Researcher: The site is a mostly helical surface where acidic side chains lie among hydrophobic ones, so a binder has to cover the greasy parts without leaving charges buried and unpaired. The target is a DUF7344 domain-containing protein from Halobacteria, possibly just one domain of it.

Target sequence: MRYEDEKKFQRNNYYRDPPVALMETLDEIFSLFSEERRRYVLYYLDQVGGKVSIDELVEQIHDWETSSSHDSAPPDEFEKITISLGHNHLPQIEDATHIEFQRENEQIWISSLSVETDVLLSVSKAIEQPSNSTDINLGTDP

Starting nanobody: EVQLVESGGGVVQPGGSLRLSCVASRIDFSLGIMAWYRQTPGNQRDWLATITSSGRRFYADSVKGRFTVSRDNAKNTVYLQMNSLRPEDTALYYCRDLILQYWGQGTLVTVSS

The two are predicted to dock like this:
Amino acid sequence: MRYEDEKKFQRNNYYRDPPVALMETLDEIFSLFSEERRRYVLYYLDQVGGKVSIDELVEQIHDWETSSSHDSAPPDEFEKITISLGHNHLPQIEDATHIEFQRENEQIWISSLSVETDVLLSVSKAIEQPSNSTDINLGTDP
Amino acid sequence: EVQLVESGGGVVQPGGSLRLSCVASRIDFSLGIMAWYRQTPGNQRDWLATITSSGRRFYADSVKGRFTVSRDNAKNTVYLQMNSLRPEDTALYYCRDLILQYWGQGTLVTVSS
């Protein structure tokens, strides 16, 4: 975020150079969306619209990432997701300026999204169409 | 602070059944994604089954069809129903919280004639 133009013309008019500011904002938003698992975190938190426990989140991510191995998921798959959330994805979401991310007592939620982030989230979710086994009325992959 | 407590182990004849239980030591601690393991002396702990908070179940090939993992969220308890037990099922059985990576102390199952 740049405010140099604001300082230059404080007396009567402020405006930023939109191309530079937009590129930095877009870079931040695209970086947030650069990893599939981090997108899945955002999709699920947005879908629930309220407090989510870490174990609910891990289960949903596992379900979306796993297309064909329902009966033979070794426990290290869940543990690897947990580690990546704690060390990578949740810290990056928490640091994002376009998301109001909250954490309390092993529960997490998004309290607000910028319009730009909400639009990209909706479009990316529509493109990816993650499988959701909790929608039990849909057909299942064998 | 928080401990997982297994129970229900004992001595049973081949072909018999046992049901193991796993609870948390604190009433305010909710069990999450839970797994069962077993261990024989001198060996690593072997994964047997996993149950998620929503009740999805996963099994190791060695116990499919004989063991069933289940949960009762109202009682904050996870179970392992073991049927058609064999002498090679003799082991110390552990539950584990996969998110927090806590282990229980284990409950001994002995299958012998």

How does the nanobody sit?

Modeller: Every structure and binding outcome here is a computed prediction, not a measurement. Numbering runs sequentially along each chain, with no antibody scheme. The binder's I33, T50, T52, F58 and L98 gather around the target's F78, while its framework residues Y37 and W47 cover the target's P75. Its CDR2 loop hydrogen-bonds to the target's E59, and its R56 and R96 pair with the target's D63 and E79. This is our initial working design.

Researcher: The first trial is S54N/F58S. True or false: it binds less tightly than the working design.

Modeller: True, it is predicted to bind far less tightly. In CDR2, the binder's S54 hydrogen-bonds to the target's E59, and its F58 lies against the target's H62, A73 and F78. The variant has no reliable placement. Serine cannot fill the space of an aromatic ring, a plausible cause, though the asparagine may contribute.

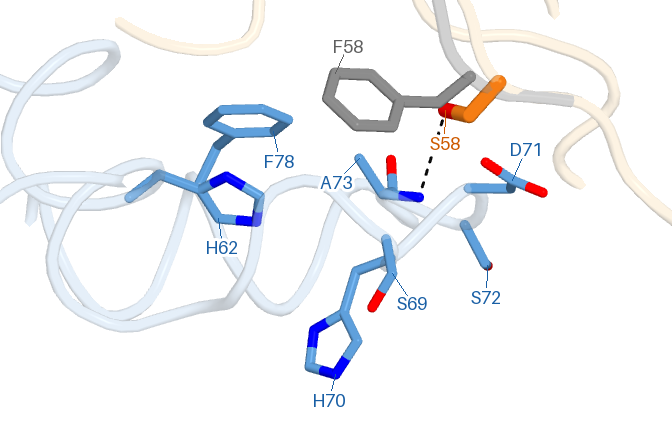
F58S is shown near the target's H62, A73 and F78, with the old side chain gray, the new one orange and target residues blue. The close-ups each come from a single predicted structure, whose polar contacts are dashed; the text goes by what most predictions agree on, which may be fewer bonds.

Researcher: If I33P/R57Y were the only difference, would binding remain the same?

Modeller: No, it is predicted to fall sharply. The binder's I33, in CDR1, rests against the target's V58, E59 and F78, whereas its R57 makes no lasting contact. No dependable complex emerges. Proline may both shrink that hydrophobic contact and distort the backbone.

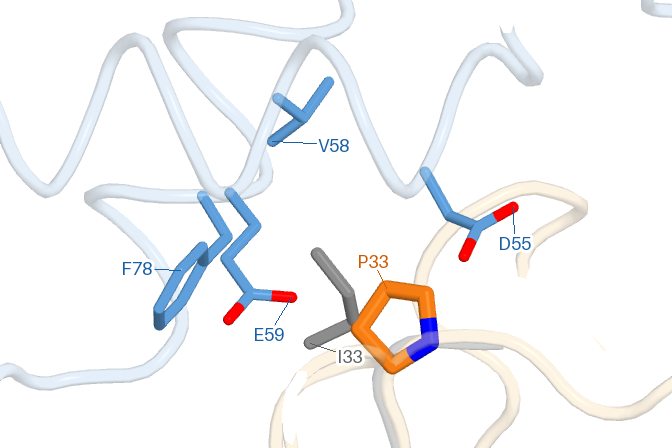
I33P is overlaid on the earlier pose beside the target's D55, V58, E59 and F78.

Researcher: After G32Y/I33K, how well does the nanobody bind?

Modeller: Much less well, by prediction. The binder's G32 only grazes the target's D55, and the variant finds no convincing position. Lysine might seem suited to an acidic target, but here it would put a charge against the target's hydrophobic V58 and F78. Tyrosine could also crowd the loop.

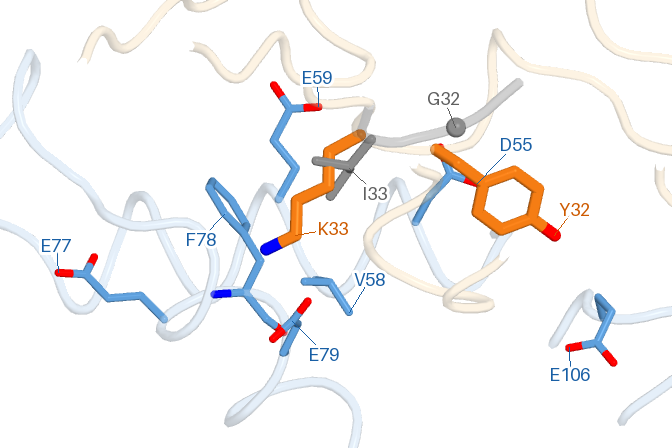
G32Y/I33K is overlaid on the earlier pose near the target's D55, V58, E59 and F78.

Researcher: True or false: S53G/I99N binds less tightly than the working design.

Modeller: True, predicted binding is weaker. The backbone hydrogen bond from the binder's S53 to the target's E59 dwindles to a faint touch, and the binder's I33 loses E59 too. In CDR3, N99 gains a hydrogen bond to the target's D55 but gives up isoleucine's packing against I54, D55 and V58. That bond apparently cannot repay the combined losses.

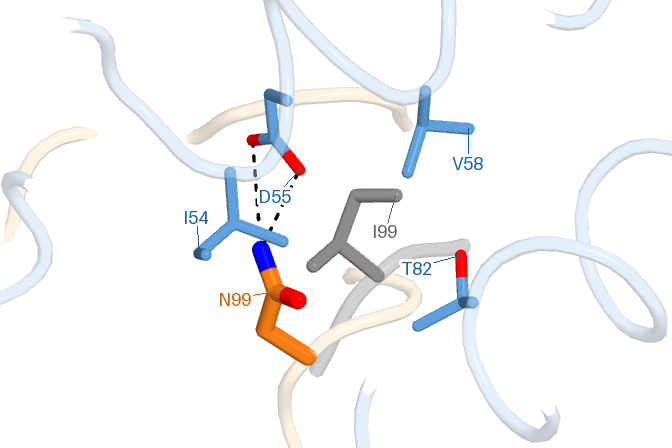
I99N is shown with the target's I54, D55, V58 and T82.

Researcher: With only T52Y/Y59N changed, would binding stay the same?

Modeller: No, a large drop is predicted. The binder's T52 hydrogen-bonds to the target's E59 while nestling against E59 and F78, and the binder's Y59 has no regular partner. The variant's placement is uncertain. Tyrosine may simply be too large for the threonine's space.

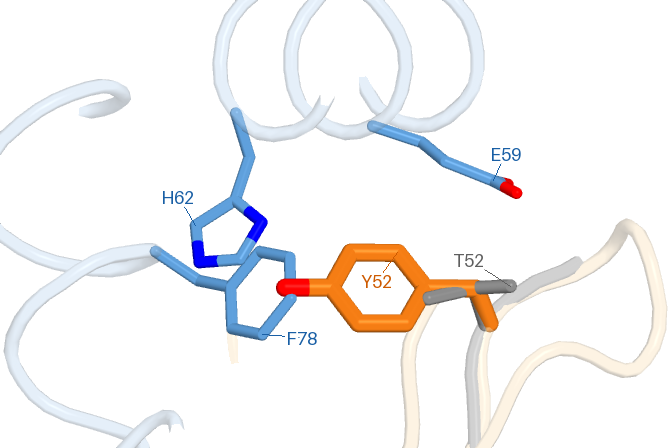
T52Y is overlaid on the earlier pose among the target's E59, H62 and F78.

Researcher: How well does it bind after S53D/R96H?

Modeller: Far less well, the prediction says, and no trustworthy pose remains. Aspartate brings negative charge toward the target's E59, and histidine, shorter and mostly neutral, is a poor substitute in the salt bridge from the binder's R96 to the target's E79. Either could be responsible.

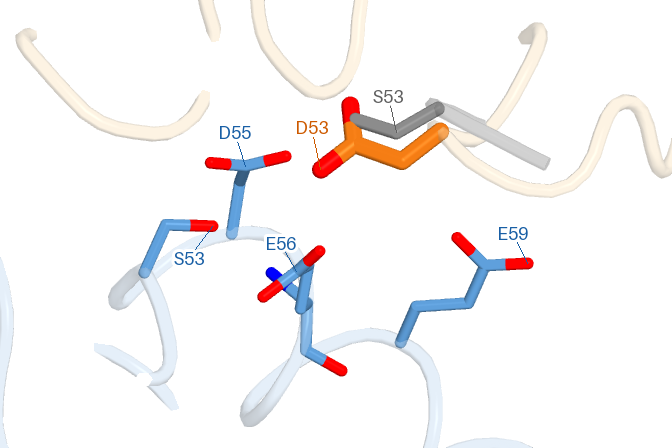
S53D is overlaid on the earlier pose near the target's D55, E56 and E59.

Researcher: True or false: I33L/L98A binds less tightly than the working design.

Modeller: True, and the predicted loss is large. The binder's L98, in CDR3, covers the target's P75, F78 and E79, and its I33 also meets F78. The variant has no clear binding position. Alanine removes much of that cover and leucine moves the branch point, so staying hydrophobic may not suffice without the shape to match.

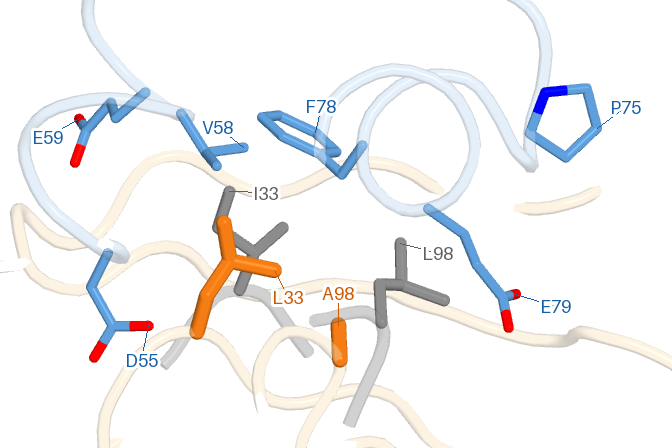
I33L/L98A is shown with the target's V58, E59, P75, F78 and E79.

Researcher: If G32P/S54R were the only difference, would binding hold steady?

Modeller: No, it is expected to decrease. The binder's P32 now leans on the target's D55. Its R54 keeps the backbone hydrogen bond to the target's E59, lies against that residue and hydrogen-bonds to Y44 and Q60, but loses serine's side-chain bond to E59. That loss or strain from proline might matter, though the contacts give no clear explanation.

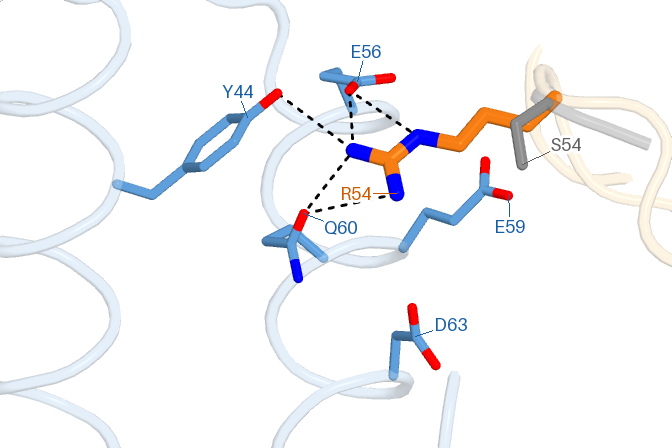
S54R is shown with the target's Y44, E59 and Q60.

Researcher: After I99V/L100Q, how well does it bind?

Modeller: Better than before, according to the prediction. The binder's V99 meets the target's I54, D55 and V58 just as isoleucine does, and its Q100 brushes the target's E106, where leucine has no settled contact. The contacts hardly explain the gain, although glutamine may suit an exposed position. Both swaps enter the working design.

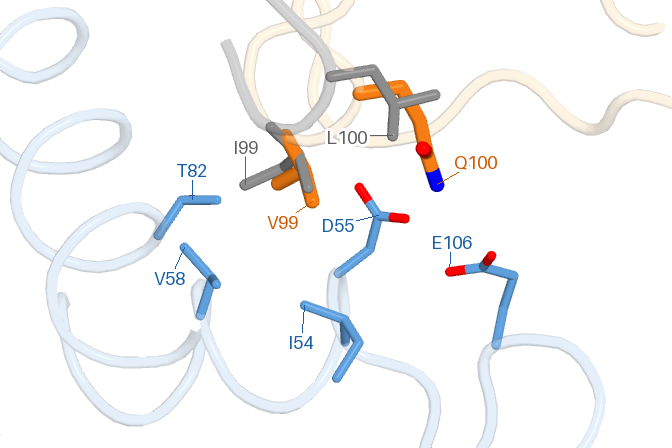
I99V/L100Q is shown with the target's I54, D55, V58 and E106.

Researcher: True or false: T52I/F58I binds less tightly than the working design.

Modeller: True, far less tightly in the prediction, with no credible docking. Isoleucine lacks the hydroxyl that the binder's T52 offers the target's E59, and it cannot reproduce the flat ring that the binder's F58 lays against the target's H62 and F78. Both losses could count.

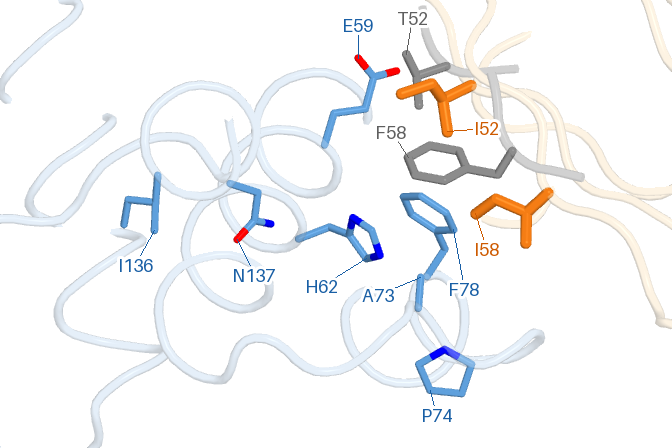
T52I/F58I is shown with the target's E59, H62 and F78.

Researcher: Would binding remain the same with just S53R/F58Y?

Modeller: Yes, predicted binding is about the same. The binder's R53 trades the backbone hydrogen bond to the target's E59 for a salt bridge with D55, and its Y58 keeps the ring against the target's H62 and F78. The binder's I33 loses a backbone hydrogen bond to D55, while its D97 no longer sits close to that like charge. Gains and losses may cancel, and neither swap is kept.

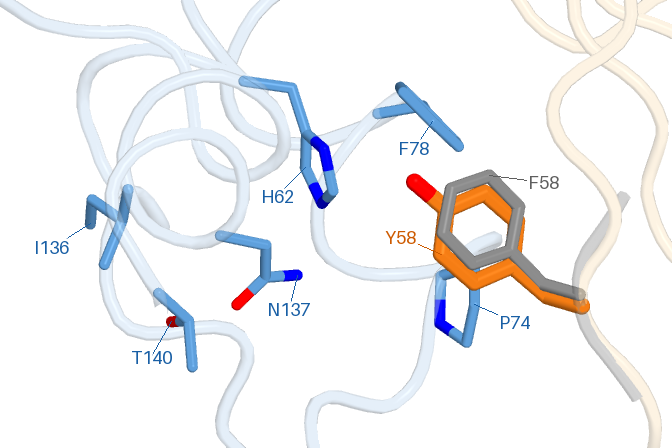
F58Y is shown with the target's H62, P74 and F78.

Researcher: And after S53R/R56K, how well does it bind?

Modeller: It is predicted to bind better. The binder's R53 again pairs with the target's D55, with the same changes at the binder's I33 and D97. Its K56 preserves the salt bridge to the target's D63, without arginine's additional packing. Since the previous trial also contains S53R, the difference presumably comes from having lysine at 56, phenylalanine at 58, or both. This pair joins the working design.

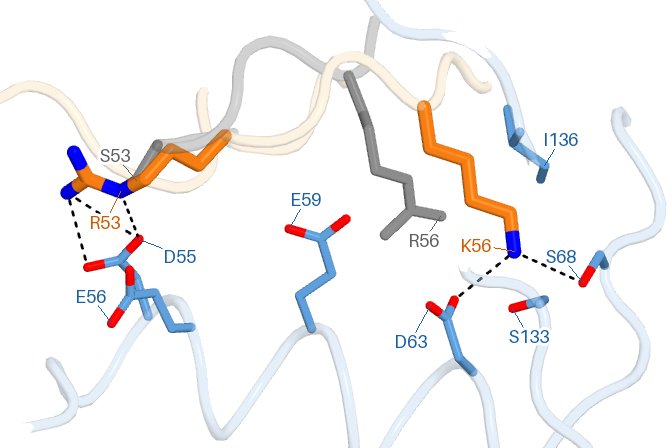
S53R/R56K is shown with the target's D55, E56, E59 and D63.

Researcher: True or false: S54T/L98S binds less tightly than the working design.

Modeller: True, the modelled binding is weaker. The binder's T54 still hydrogen-bonds to the target's E59 and adds contact there, but its S98 leaves the target's P75 and scarcely reaches F78 and E79. The binder's R53 exchanges its D55 salt bridge for a backbone bond to E59, its I33 slips off D55, and its D97 approaches that acid again. Lost hydrophobic cover and poorer charge pairing are likely contributors.

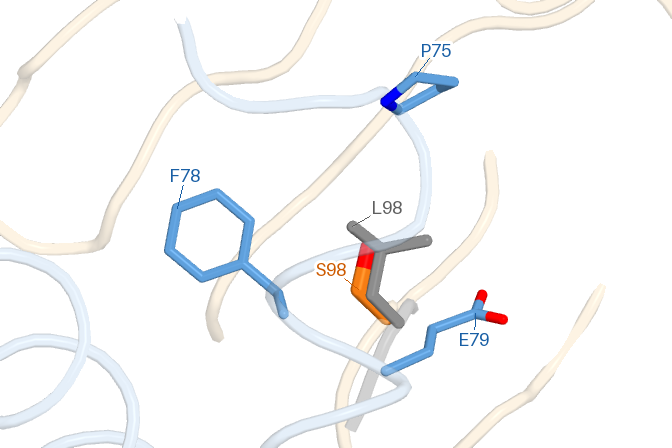
L98S is shown with the target's P75, F78 and E79.

Researcher: If S54E/K56Y were the only difference, would binding be unchanged?

Modeller: No, it is predicted to drop steeply, with no well-defined complex. Glutamate puts an acid where the binder's S54 hydrogen-bonds to the target's E59, and tyrosine removes the charge that pairs with the target's D63. Both plausibly work against this acidic helix.

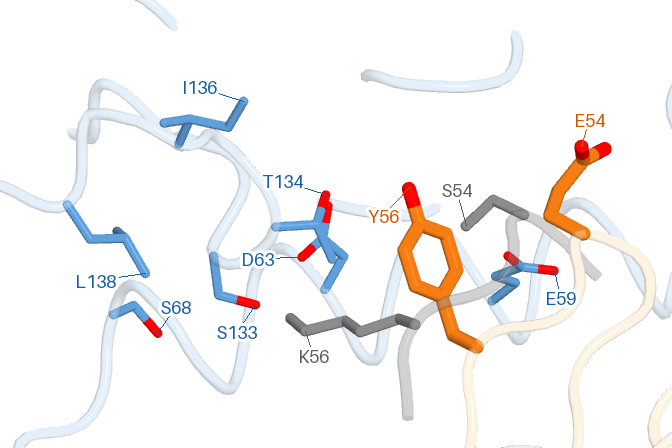
S54E/K56Y is shown with the target's E59 and D63.

Researcher: After L31P/R96K, how well does it bind?

Modeller: Better, in the prediction. The binder's K96 maintains the salt bridge with the target's E79, and its position 31, in CDR1, has no persistent contact as either residue. Elsewhere, the binder's Q101 gains a hydrogen bond to E79, and its R53 settles against the target's E56. Lysine might leave room for the glutamine, or proline might steady the loop. Both swaps pass into the working design.

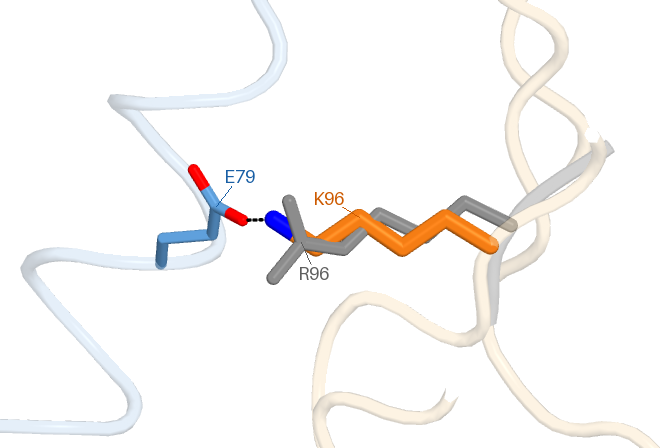
R96K is shown with the target's E79.

Researcher: True or false: R53Y/S54Q binds less tightly than the working design.

Modeller: True, weaker binding is predicted. The binder's Y53 only skims the target's E59, giving up arginine's contacts with D55 and E56. Its Q54 lies against E59 and bonds to it through the backbone instead of the side chain. The binder's D97 is again near the target's D55, suggesting that R53 helps ease this repulsion.

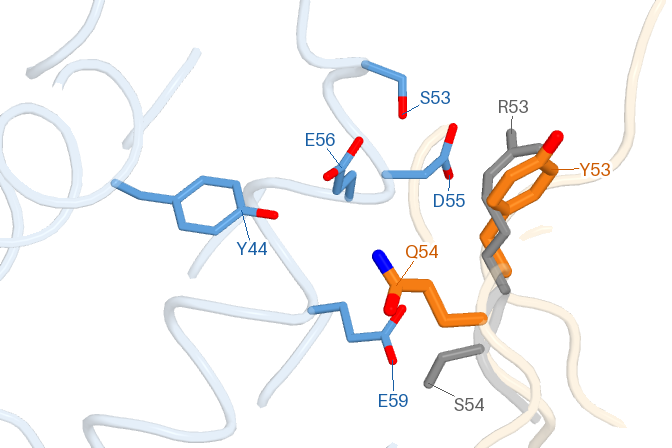
R53Y/S54Q is shown with the target's D55, E56 and E59.

Researcher: With I33D/Y59L as the only difference, would binding remain the same?

Modeller: No, the predicted decrease is large, and the variant cannot be placed with confidence. The binder's I33 sits among the target's D55, V58, E59 and F78, where aspartate would probably repel the acids and cover the hydrophobic residues poorly. The binder's Y59 only just reaches the target's S72, though a structural role remains possible.

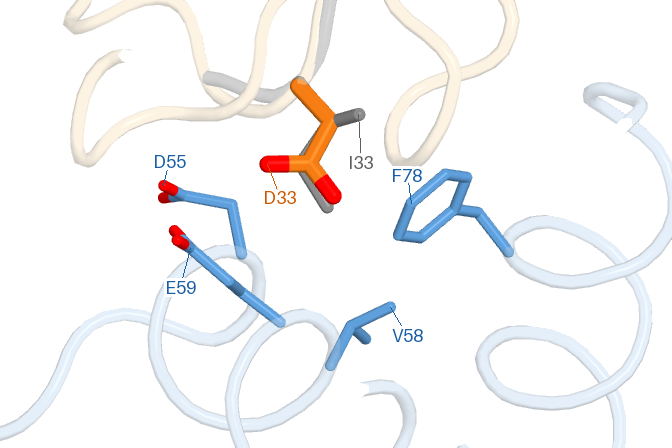
I33D is overlaid on the earlier pose among the target's D55, V58, E59 and F78.

Researcher: Which design comes out best overall?

Modeller: The one carrying L31P/S53R/R56K/R96K/I99V/L100Q. It is predicted to bind far better than the start, with a confidently modelled interface.

Final sequence: EVQLVESGGGVVQPGGSLRLSCVASRIDFSPGIMAWYRQTPGNQRDWLATITRSGKRFYADSVKGRFTVSRDNAKNTVYLQMNSLRPEDTALYYCKDLVQQYWGQGTLVTVSS

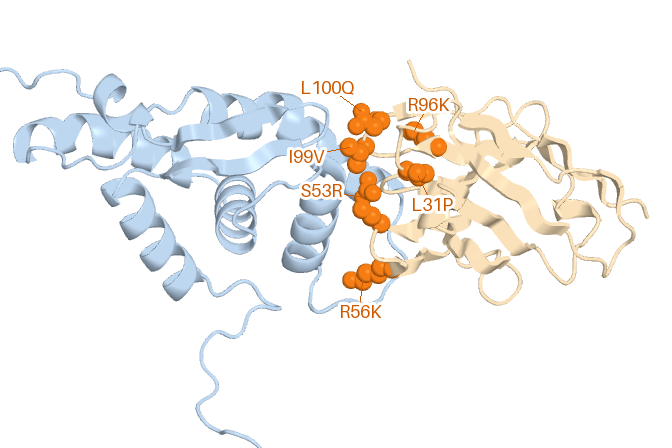
The final complex is shown with the target pale blue, the binder pale orange and side chains that differ from the start as orange spheres.

Researcher: What does this target want from a binder?

Modeller: The predictions favor a fitted hydrophobic center bordered by hydrogen bonds and positive charges, though paired swaps leave each residue's share uncertain. Around the target's V58, P75 and F78, they favor the binder's I33 and L98, an aromatic ring at 58 and a compact hydrophobic residue at 99, with Y37, W47 and T50 untested but in contact. The target's E59 appears to suit the small hydroxyl side chains of the binder's T52 and S54. At the border, the binder's R53, K56 and K96 meet the target's D55, D63 and E79 respectively, with its Q101 also bonding to E79.

The predictions argue against charge or altered shape at the binder's 33, small side chains at 58 or 98, bulk at 52, acids at 53 or 54, and loss of positive charge at 56 or 96.